# Side-chain swaps in a nanobody against an LprI-like protein

The surface this nanobody covers is mostly helical, with a polar loop near the target's N-terminus and a glycine-rich loop farther along the chain. Its helices present hydrophobic side chains alongside acidic ones. The target is a lysozyme inhibitor LprI-like N-terminal domain-containing protein from Paraburkholderia. All structures and outcomes here are computed predictions, untested by experiment.

Target sequence: MLANCDANQMSLNFCAWRDRVVAEQKLQDVVEDKSAKFPSCKARLEKKIAGWKKRRDASCKKSAEVKYGGGSILPMEIAACQTAETDHMTKVVGSIRRCD

Starting nanobody (VHH): EVQLVESGGGVVQPGGSLRLSCAASGFTISSAVMYWYRQAAGIERELIASIGRDGSTDYVDSVKGRFTISRDNSENTMYLQMNSLRAEDTGLYYCAKRHVRRSSGGYILKLHLYWGQGTLVTVSS

Residues are numbered sequentially along each chain, not by an antibody scheme. At the start, the binder's CDR1 and CDR2 loops meet the target around Asp6 to Gln9 and at Ser72 and Ile73, while CDR3 reaches across the helices bearing Asp19 and Met76. Each candidate is made from, and compared with, the best design so far, called the working design.

## Candidate 1: Gly52Met and Arg53Thr

In the Gly52Met and Arg53Thr variant, predicted recognition of the target is poorer than in the starting design. In CDR2, Gly52 only grazes target Ala7 and Asn8, while Arg53 forms a salt bridge with Asp6 and a backbone hydrogen bond with Ala7. The variant cannot be placed reliably, so crowding by methionine and loss of the positive charge are only possible explanations. Neither swap is kept.

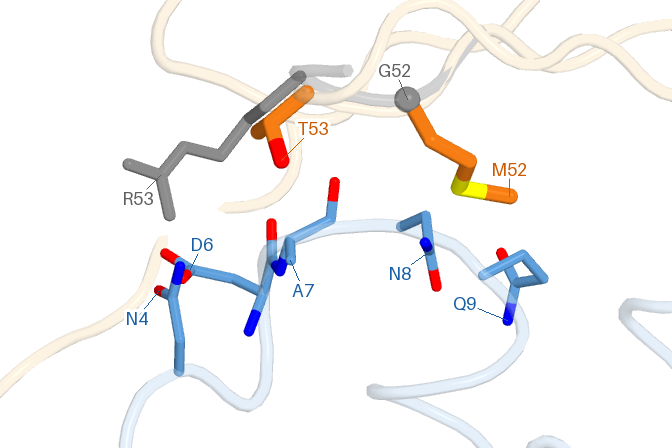
Gly52Met and Arg53Thr are overlaid on the earlier complex near target Asp6, Ala7 and Asn8, with old side chains gray, new ones orange and target residues blue. In every panel, a dashed line is a polar contact in that particular model; only those that persist from model to model count as bonds in the text.

## Candidate 2: Arg98Leu and Leu111Val

Per the model, binding moves upward after Arg98Leu and Leu111Val. In CDR3, position 98 trades a salt bridge with target Glu77 for packing against Met76. Val111 keeps leucine's contact with Met76, adds Tyr68, and makes backbone hydrogen bonds to target Lys67 and Tyr68.

The whole binder shifts: among other changes, its Ser56 gains a hydrogen bond to target Asn8 and its Arg53 loses the salt bridge to Asp6. The gain may come from this reseating, and neither swap can be credited alone. Both enter the working design.

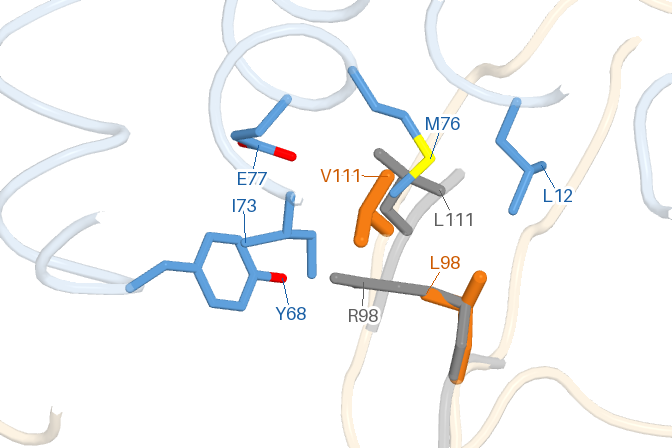
Arg98Leu and Leu111Val appear near target Tyr68, Met76 and Glu77, with the old binder overlaid on the new complex.

## Candidate 3: Tyr35Asn and Leu98Tyr

Tyr35Asn with Leu98Tyr is expected to lower affinity for the target. Tyr35 in CDR1 hydrogen-bonds to target Gln9 and rests against Ile73, while binder Leu98 lies on Met76. No dependable complex emerges for the variant. Asparagine may be too short to replace the ring, or tyrosine too bulky beside Met76. The pair is dropped.

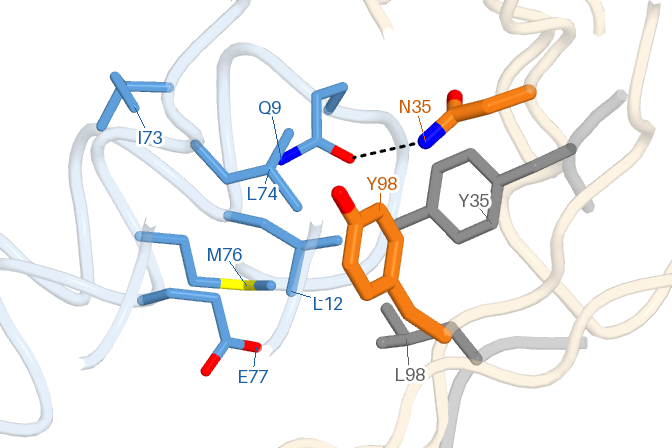
Tyr35Asn and Leu98Tyr are shown with target Gln9, Ile73 and Met76.

## Candidate 4: Tyr35Trp and Asp58Pro

It would seem that Tyr35Trp and Asp58Pro leave predicted affinity far lower. They remove the hydroxyl of binder Tyr35, beside target Gln9, and the CDR2 carboxylate that bonds to target Ser72. The new contacts are uncertain, but tryptophan needs more room and proline restricts the backbone, so either could spoil the fit. The working design stands.

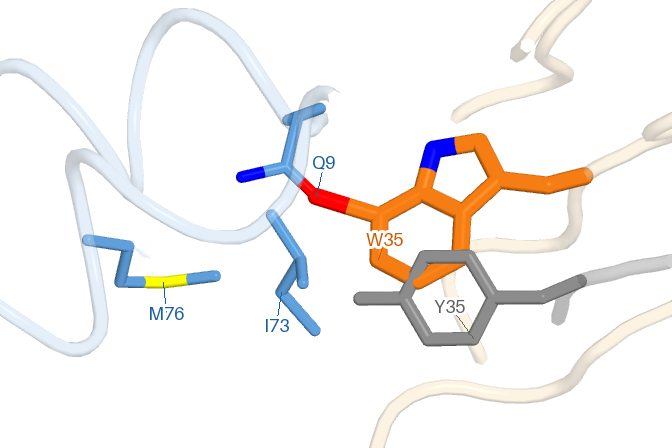
Tyr35Trp is shown with target Gln9, Ile73 and Met76.

## Candidate 5: Val33Tyr and Tyr107Lys

Swapped into the working design, Val33Tyr and Tyr107Lys impair modelled binding. In CDR1, Val33 touches target Asn8, whereas tyrosine also reaches Leu12 and hydrogen-bonds to Asp6. In CDR3, Lys107 retains contact with target Asp19 and Thr83 and adds a salt bridge to Asp87. However, binder Tyr35 leaves target Ile73. That loss, or the cost of stripping water from polar groups, may outweigh the additions. Both swaps are set aside.

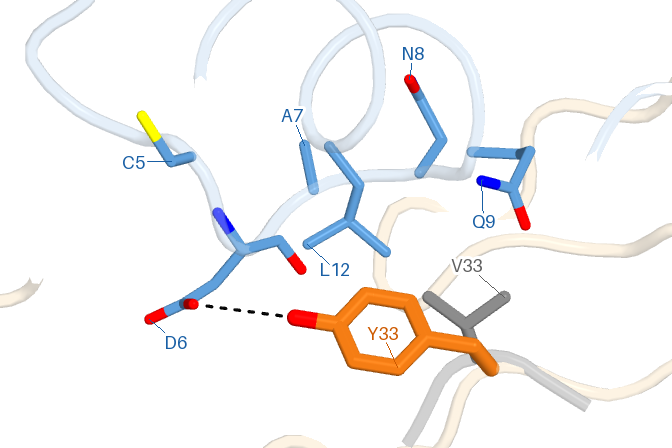
Val33Tyr is shown with target Asp6, Asn8 and Leu12.

## Candidate 6: Arg102His and Val111Tyr

With Arg102His and Val111Tyr, computed recognition of the target is poorer than in the working design. Arg102 in CDR3 pairs with target Asp6, but histidine, usually uncharged, finds no lasting partner. Binder Tyr111 reaches target Glu77 and Ala80 while giving up valine's backbone bonds to Lys67 and Tyr68. Either loss could loosen the loop, and neither swap is retained.

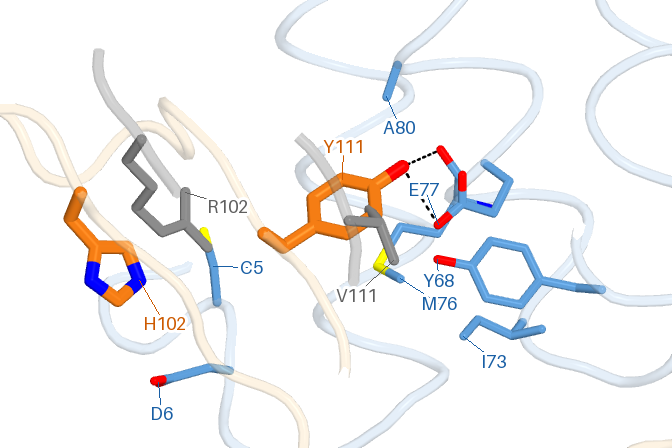
Arg102His and Val111Tyr appear with target Asp6, Tyr68, Met76 and Glu77.

## Candidate 7: Gly52Thr and Asp54Gln

Predicted binding moves sharply downward after Gly52Thr and Asp54Gln. Asp54 in CDR2 bonds backbone to backbone with target Ala7 and also hydrogen-bonds to Asn8, with binder Gly52 lying close to both. The variant's placement is unresolved, though larger side chains plausibly obstruct this close approach. The working design is unchanged.

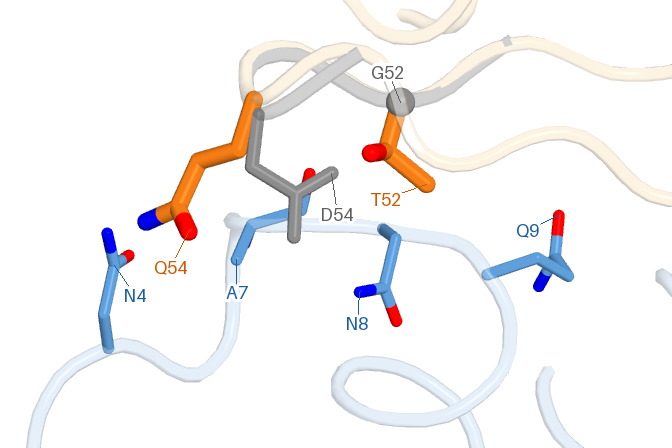
Gly52Thr and Asp54Gln are overlaid on the earlier complex beside target Ala7, Asn8 and Gln9.

## Candidate 8: Asp58Lys and Ile108Val

Asp58Lys and Ile108Val in the binder are expected to lower affinity. Lys58 loses aspartate's hydrogen bond to target Ser72 and makes no stable replacement. In CDR3, Val108 preserves the backbone bond to target Asp19 and the contact with Ala80 but, a carbon smaller than isoleucine, no longer reaches Met76. Either loss may matter, and the pair is dropped.

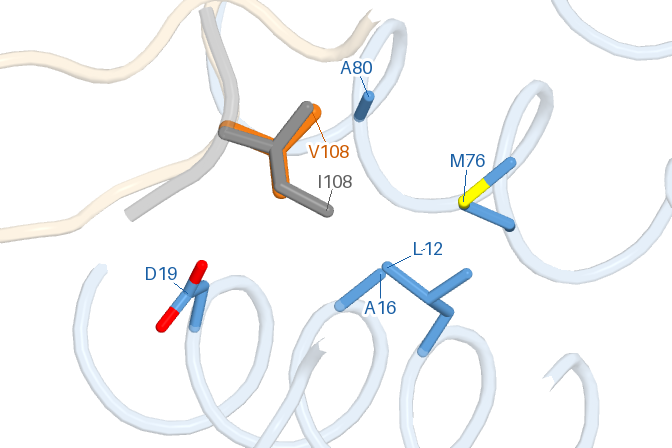
Ile108Val is shown with target Asp19, Met76 and Ala80.

## Candidate 9: Val33Met and Arg102Ser

Val33Met and Arg102Ser appear to leave computed affinity lower. Binder Met33 extends valine's contact with target Asn8 to Gln9 and Leu12, while Ser102 surrenders the salt bridge to target Asp6. Binder Arg53 takes up that pairing, but the binder also loses Ser56's bond to Asn8, Tyr107's contact with Thr83 and Val111's packing against Tyr68. The local gain seems not to cover these scattered losses. Neither swap is kept.

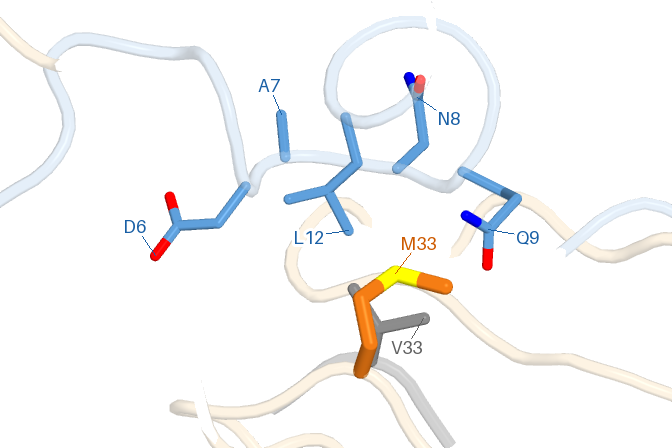
Val33Met appears beside target Asn8, Gln9 and Leu12.

## Candidate 10: Asp54Ser

Introduced alone, Asp54Ser impairs predicted binding. Binder Asp54 hydrogen-bonds to target Ala7 and Asn8, and the serine variant has no trustworthy arrangement to compare. Because the swap is isolated, it does show that this side chain matters to the prediction, perhaps because a carboxylate accepts hydrogen bonds where a shorter hydroxyl cannot. Aspartate stays.

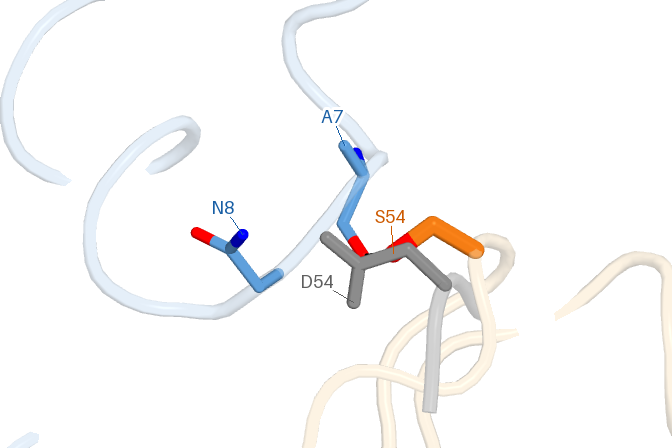
Asp54Ser is shown with target Ala7 and Asn8.

## Candidate 11: Arg102Asn and Tyr107Arg

In the Arg102Asn and Tyr107Arg variant, modelled recognition is poorer. Neutral Asn102 loses the link to target Asp6. Binder Arg107 gains a salt bridge to target Asp87, but leaves Thr83 and brings its positive charge near Lys26, so repulsion may offset the attraction. Binder Val111 also stops packing against target Tyr68. Both swaps are set aside.

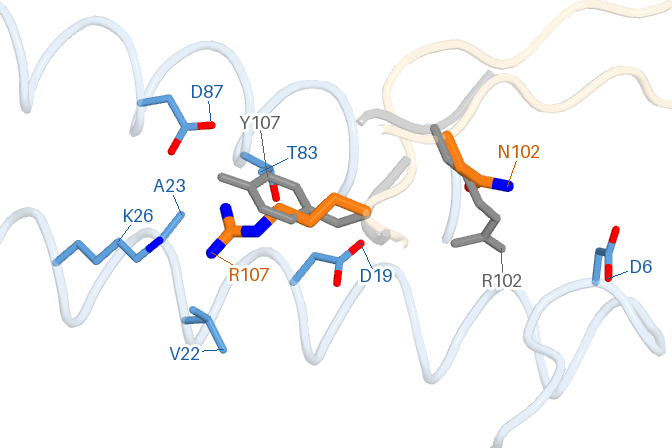
Arg102Asn and Tyr107Arg appear with target Asp6, Asp19, Lys26 and Asp87.

## Candidate 12: Val33Trp and Arg53Leu

Per the model, binding falls steeply after Val33Trp and Arg53Leu. Binder Val33 sits against target Asn8, and Arg53 lies along target Asp6 while bonding to the Ala7 backbone. The variant's contacts cannot be read with confidence. A large indole may crowd this polar loop, and leucine offers its acidic residue no complementary charge. The working design stands.

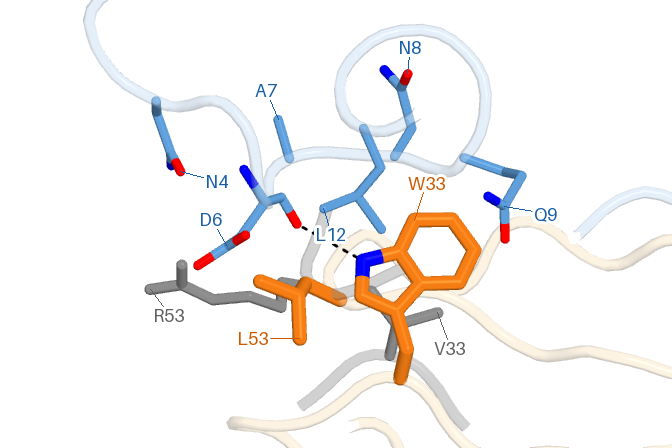
Val33Trp and Arg53Leu are shown with target Asp6, Ala7, Asn8 and Leu12.

## Candidate 13: Tyr35Phe and Ile108His

Tyr35Phe with Ile108His is expected to lower affinity greatly. Phenylalanine keeps the binder's ring but has no hydroxyl to offer target Gln9. Histidine puts a polar ring where isoleucine meets the target's nonpolar Met76 and Ala80. Both are plausible costs, but no reliable complex is available to tell them apart. Neither swap is retained.

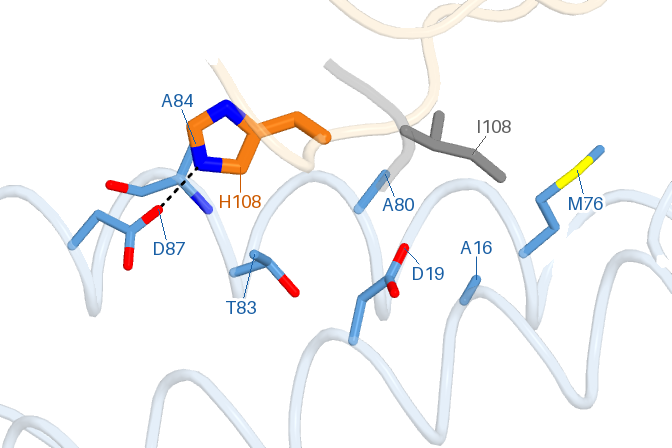
Ile108His is shown with target Ala16, Asp19, Met76 and Ala80.

## Candidate 14: Asp54Asn and Tyr107Arg

It would seem that Asp54Asn and Tyr107Arg leave predicted affinity lower. Binder Asn54 holds the backbone bond to target Ala7 but loses the hydrogen bond to Asn8, suggesting that aspartate's shape alone is not enough. Binder Arg107 again gives up target Thr83 and pairs with Asp87 close to the like-charged Lys26. The pair is dropped.

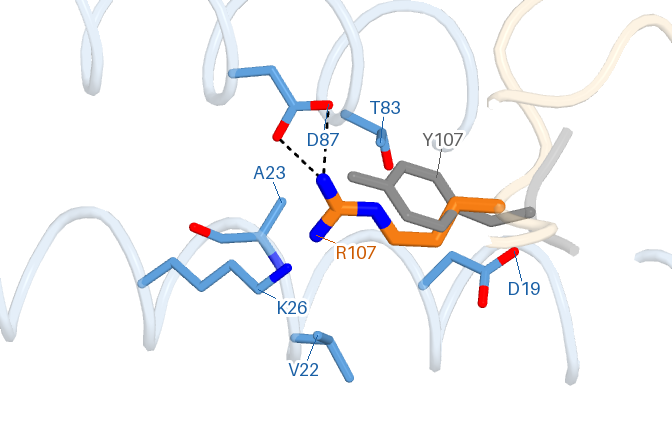
Tyr107Arg appears among target Asp19, Lys26, Thr83 and Asp87.

## Candidate 15: Gly52Ser and Ser56Glu

Placed in the working design, Gly52Ser and Ser56Glu impair computed binding. In CDR2, Ser52 presses against target Asn8, which glycine only brushes, while Glu56 loses serine's hydrogen bond to it. Binder Asp54 also loses its bond to Asn8, and Val33 its contact. The swaps apparently disturb a network centred on this target residue, and they are not carried forward.

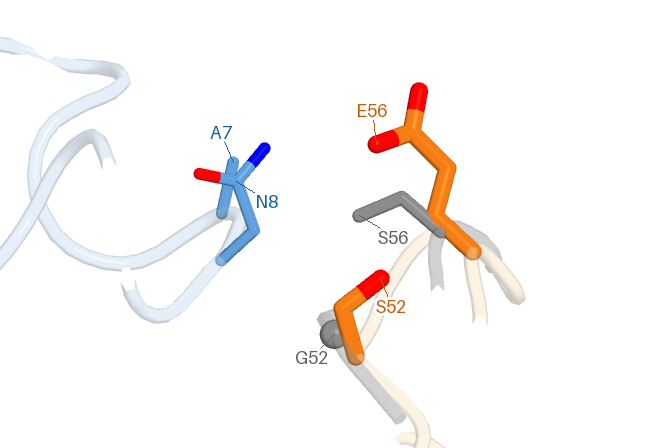
Gly52Ser and Ser56Glu are shown with target Ala7 and Asn8.

## Candidate 16: Val100Leu

In the Val100Leu variant, predicted recognition is greatly improved over the working design. Val100 in CDR3 hardly reaches target Leu12, whereas the longer leucine settles against Met76. Elsewhere, binder Tyr37 and Leu113 gain hydrogen bonds with target Tyr68, and binder Leu109 gains contact with Thr83. A better hydrophobic fit at Met76 may help seat the surrounding interface. Leu100 joins the working design.

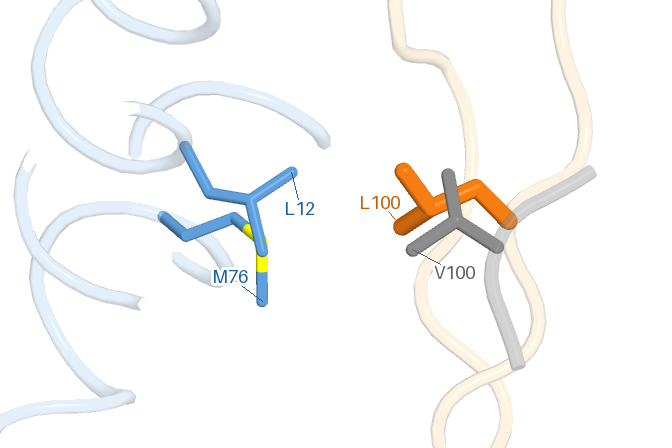
Val100Leu is shown with target Leu12 and Met76.

## Candidate 17: Tyr107Ala and Leu109Ile

Modelled binding moves upward after Tyr107Ala and Leu109Ile. In CDR3, Ala107 keeps contact with target Asp19 but sheds tyrosine's contacts with Val22 and Thr83. Binder Ile109 lies against target Thr83 and Ala84, just as leucine does. The contacts do not explain the gain, and it cannot be assigned to either swap. Both are carried forward.

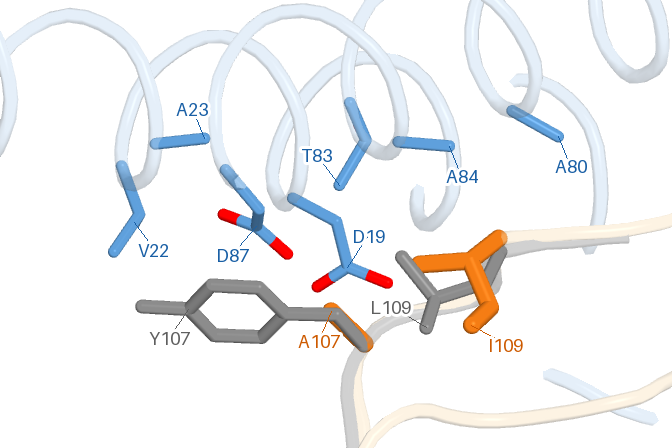
Tyr107Ala and Leu109Ile appear with target Asp19, Val22, Thr83 and Ala84.

## Candidate 18: Ser56Glu

Ser56Glu alone is expected to leave affinity about where it is. Binder Glu56 exchanges serine's hydrogen bond to target Asn8 for packing against the same residue, apparently an even trade. This points toward Gly52Ser as the cost in candidate 15, although the working design has changed in between. With no clear gain, Ser56 stays.

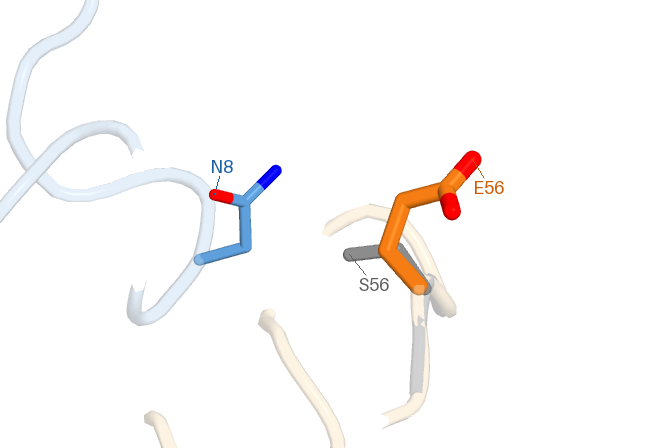
Ser56Glu is shown beside target Asn8.

## Candidate 19: Val111Gln and His112Met

Val111Gln and His112Met appear to leave predicted affinity far lower. Binder Val111 nestles against target Tyr68, Met76 and Glu77 and makes backbone bonds to Lys67 and Tyr68, while its neighbour His112 only skims Tyr68. The variant has no well-defined position on the target. Losing the compact valine is the more obvious suspect, but the swaps are not tested separately. Neither is kept.

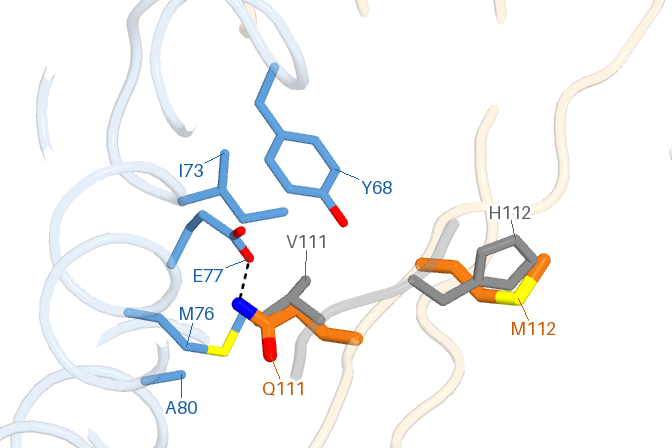
Val111Gln and His112Met are shown with target Tyr68, Met76 and Glu77.

## The final design

Candidate 17 is the best overall, carrying Arg98Leu, Val100Leu, Tyr107Ala, Leu109Ile and Leu111Val, all in CDR3. It ranks far above the start in predicted binding, and its interface is modelled with confidence.

Final sequence: EVQLVESGGGVVQPGGSLRLSCAASGFTISSAVMYWYRQAAGIERELIASIGRDGSTDYVDSVKGRFTISRDNSENTMYLQMNSLRAEDTGLYYCAKLHLRRSSGGAIIKVHLYWGQGTLVTVSS

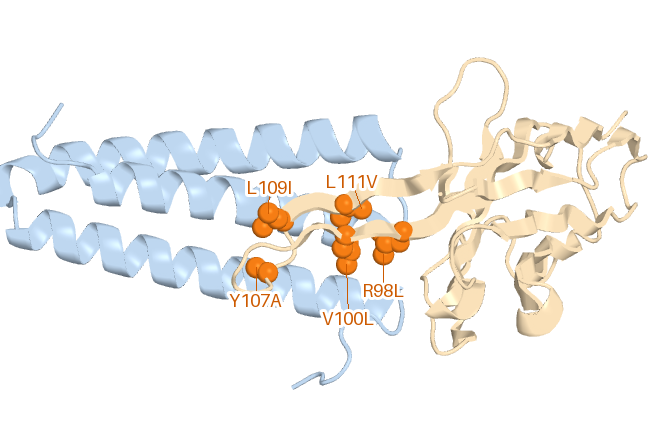
The whole final complex shows the target in pale blue and the binder in pale orange, with side chains that differ from the start as orange spheres.

## What this target wants from a binder

The predictions favor aliphatic side chains around target Met76 and Tyr68: leucine at binder positions 98 and 100, and valine at 111, whose backbone bonds to target Lys67 and Tyr68. Leu100 has the clearest support because it is tested alone. Binder Leu113 and Trp115 also cover Tyr68. Nearby, the favored design sets Ala107 and Ile108 against target Asp19, and Ile109 against target Thr83 and Ala84.

At the target's Asp6 to Gln9 stretch, the predictions favor a close polar fit. The binder supplies Asp54 for Ala7 and Asn8, an unobtrusive Gly52, Arg53 and Arg102 beside Asp6, and Tyr35 spanning Gln9 and Ile73. Binder position 56 tolerates serine or glutamate. At the target's glycine-rich loop, binder Asp58 bonds to Ser72 and Leu47 provides packing.

The predictions disfavor replacing binder Asp54. They also disfavor candidates that enlarge positions 33 or 52, replace Tyr35, Asp58, Arg102 or Ile108, put a positive charge at 107, or put a larger polar residue at 111, though these cautions rest on paired swaps. Overall, they favor refining the hydrophobic fit of CDR3 while preserving the polar contacts of CDR1 and CDR2.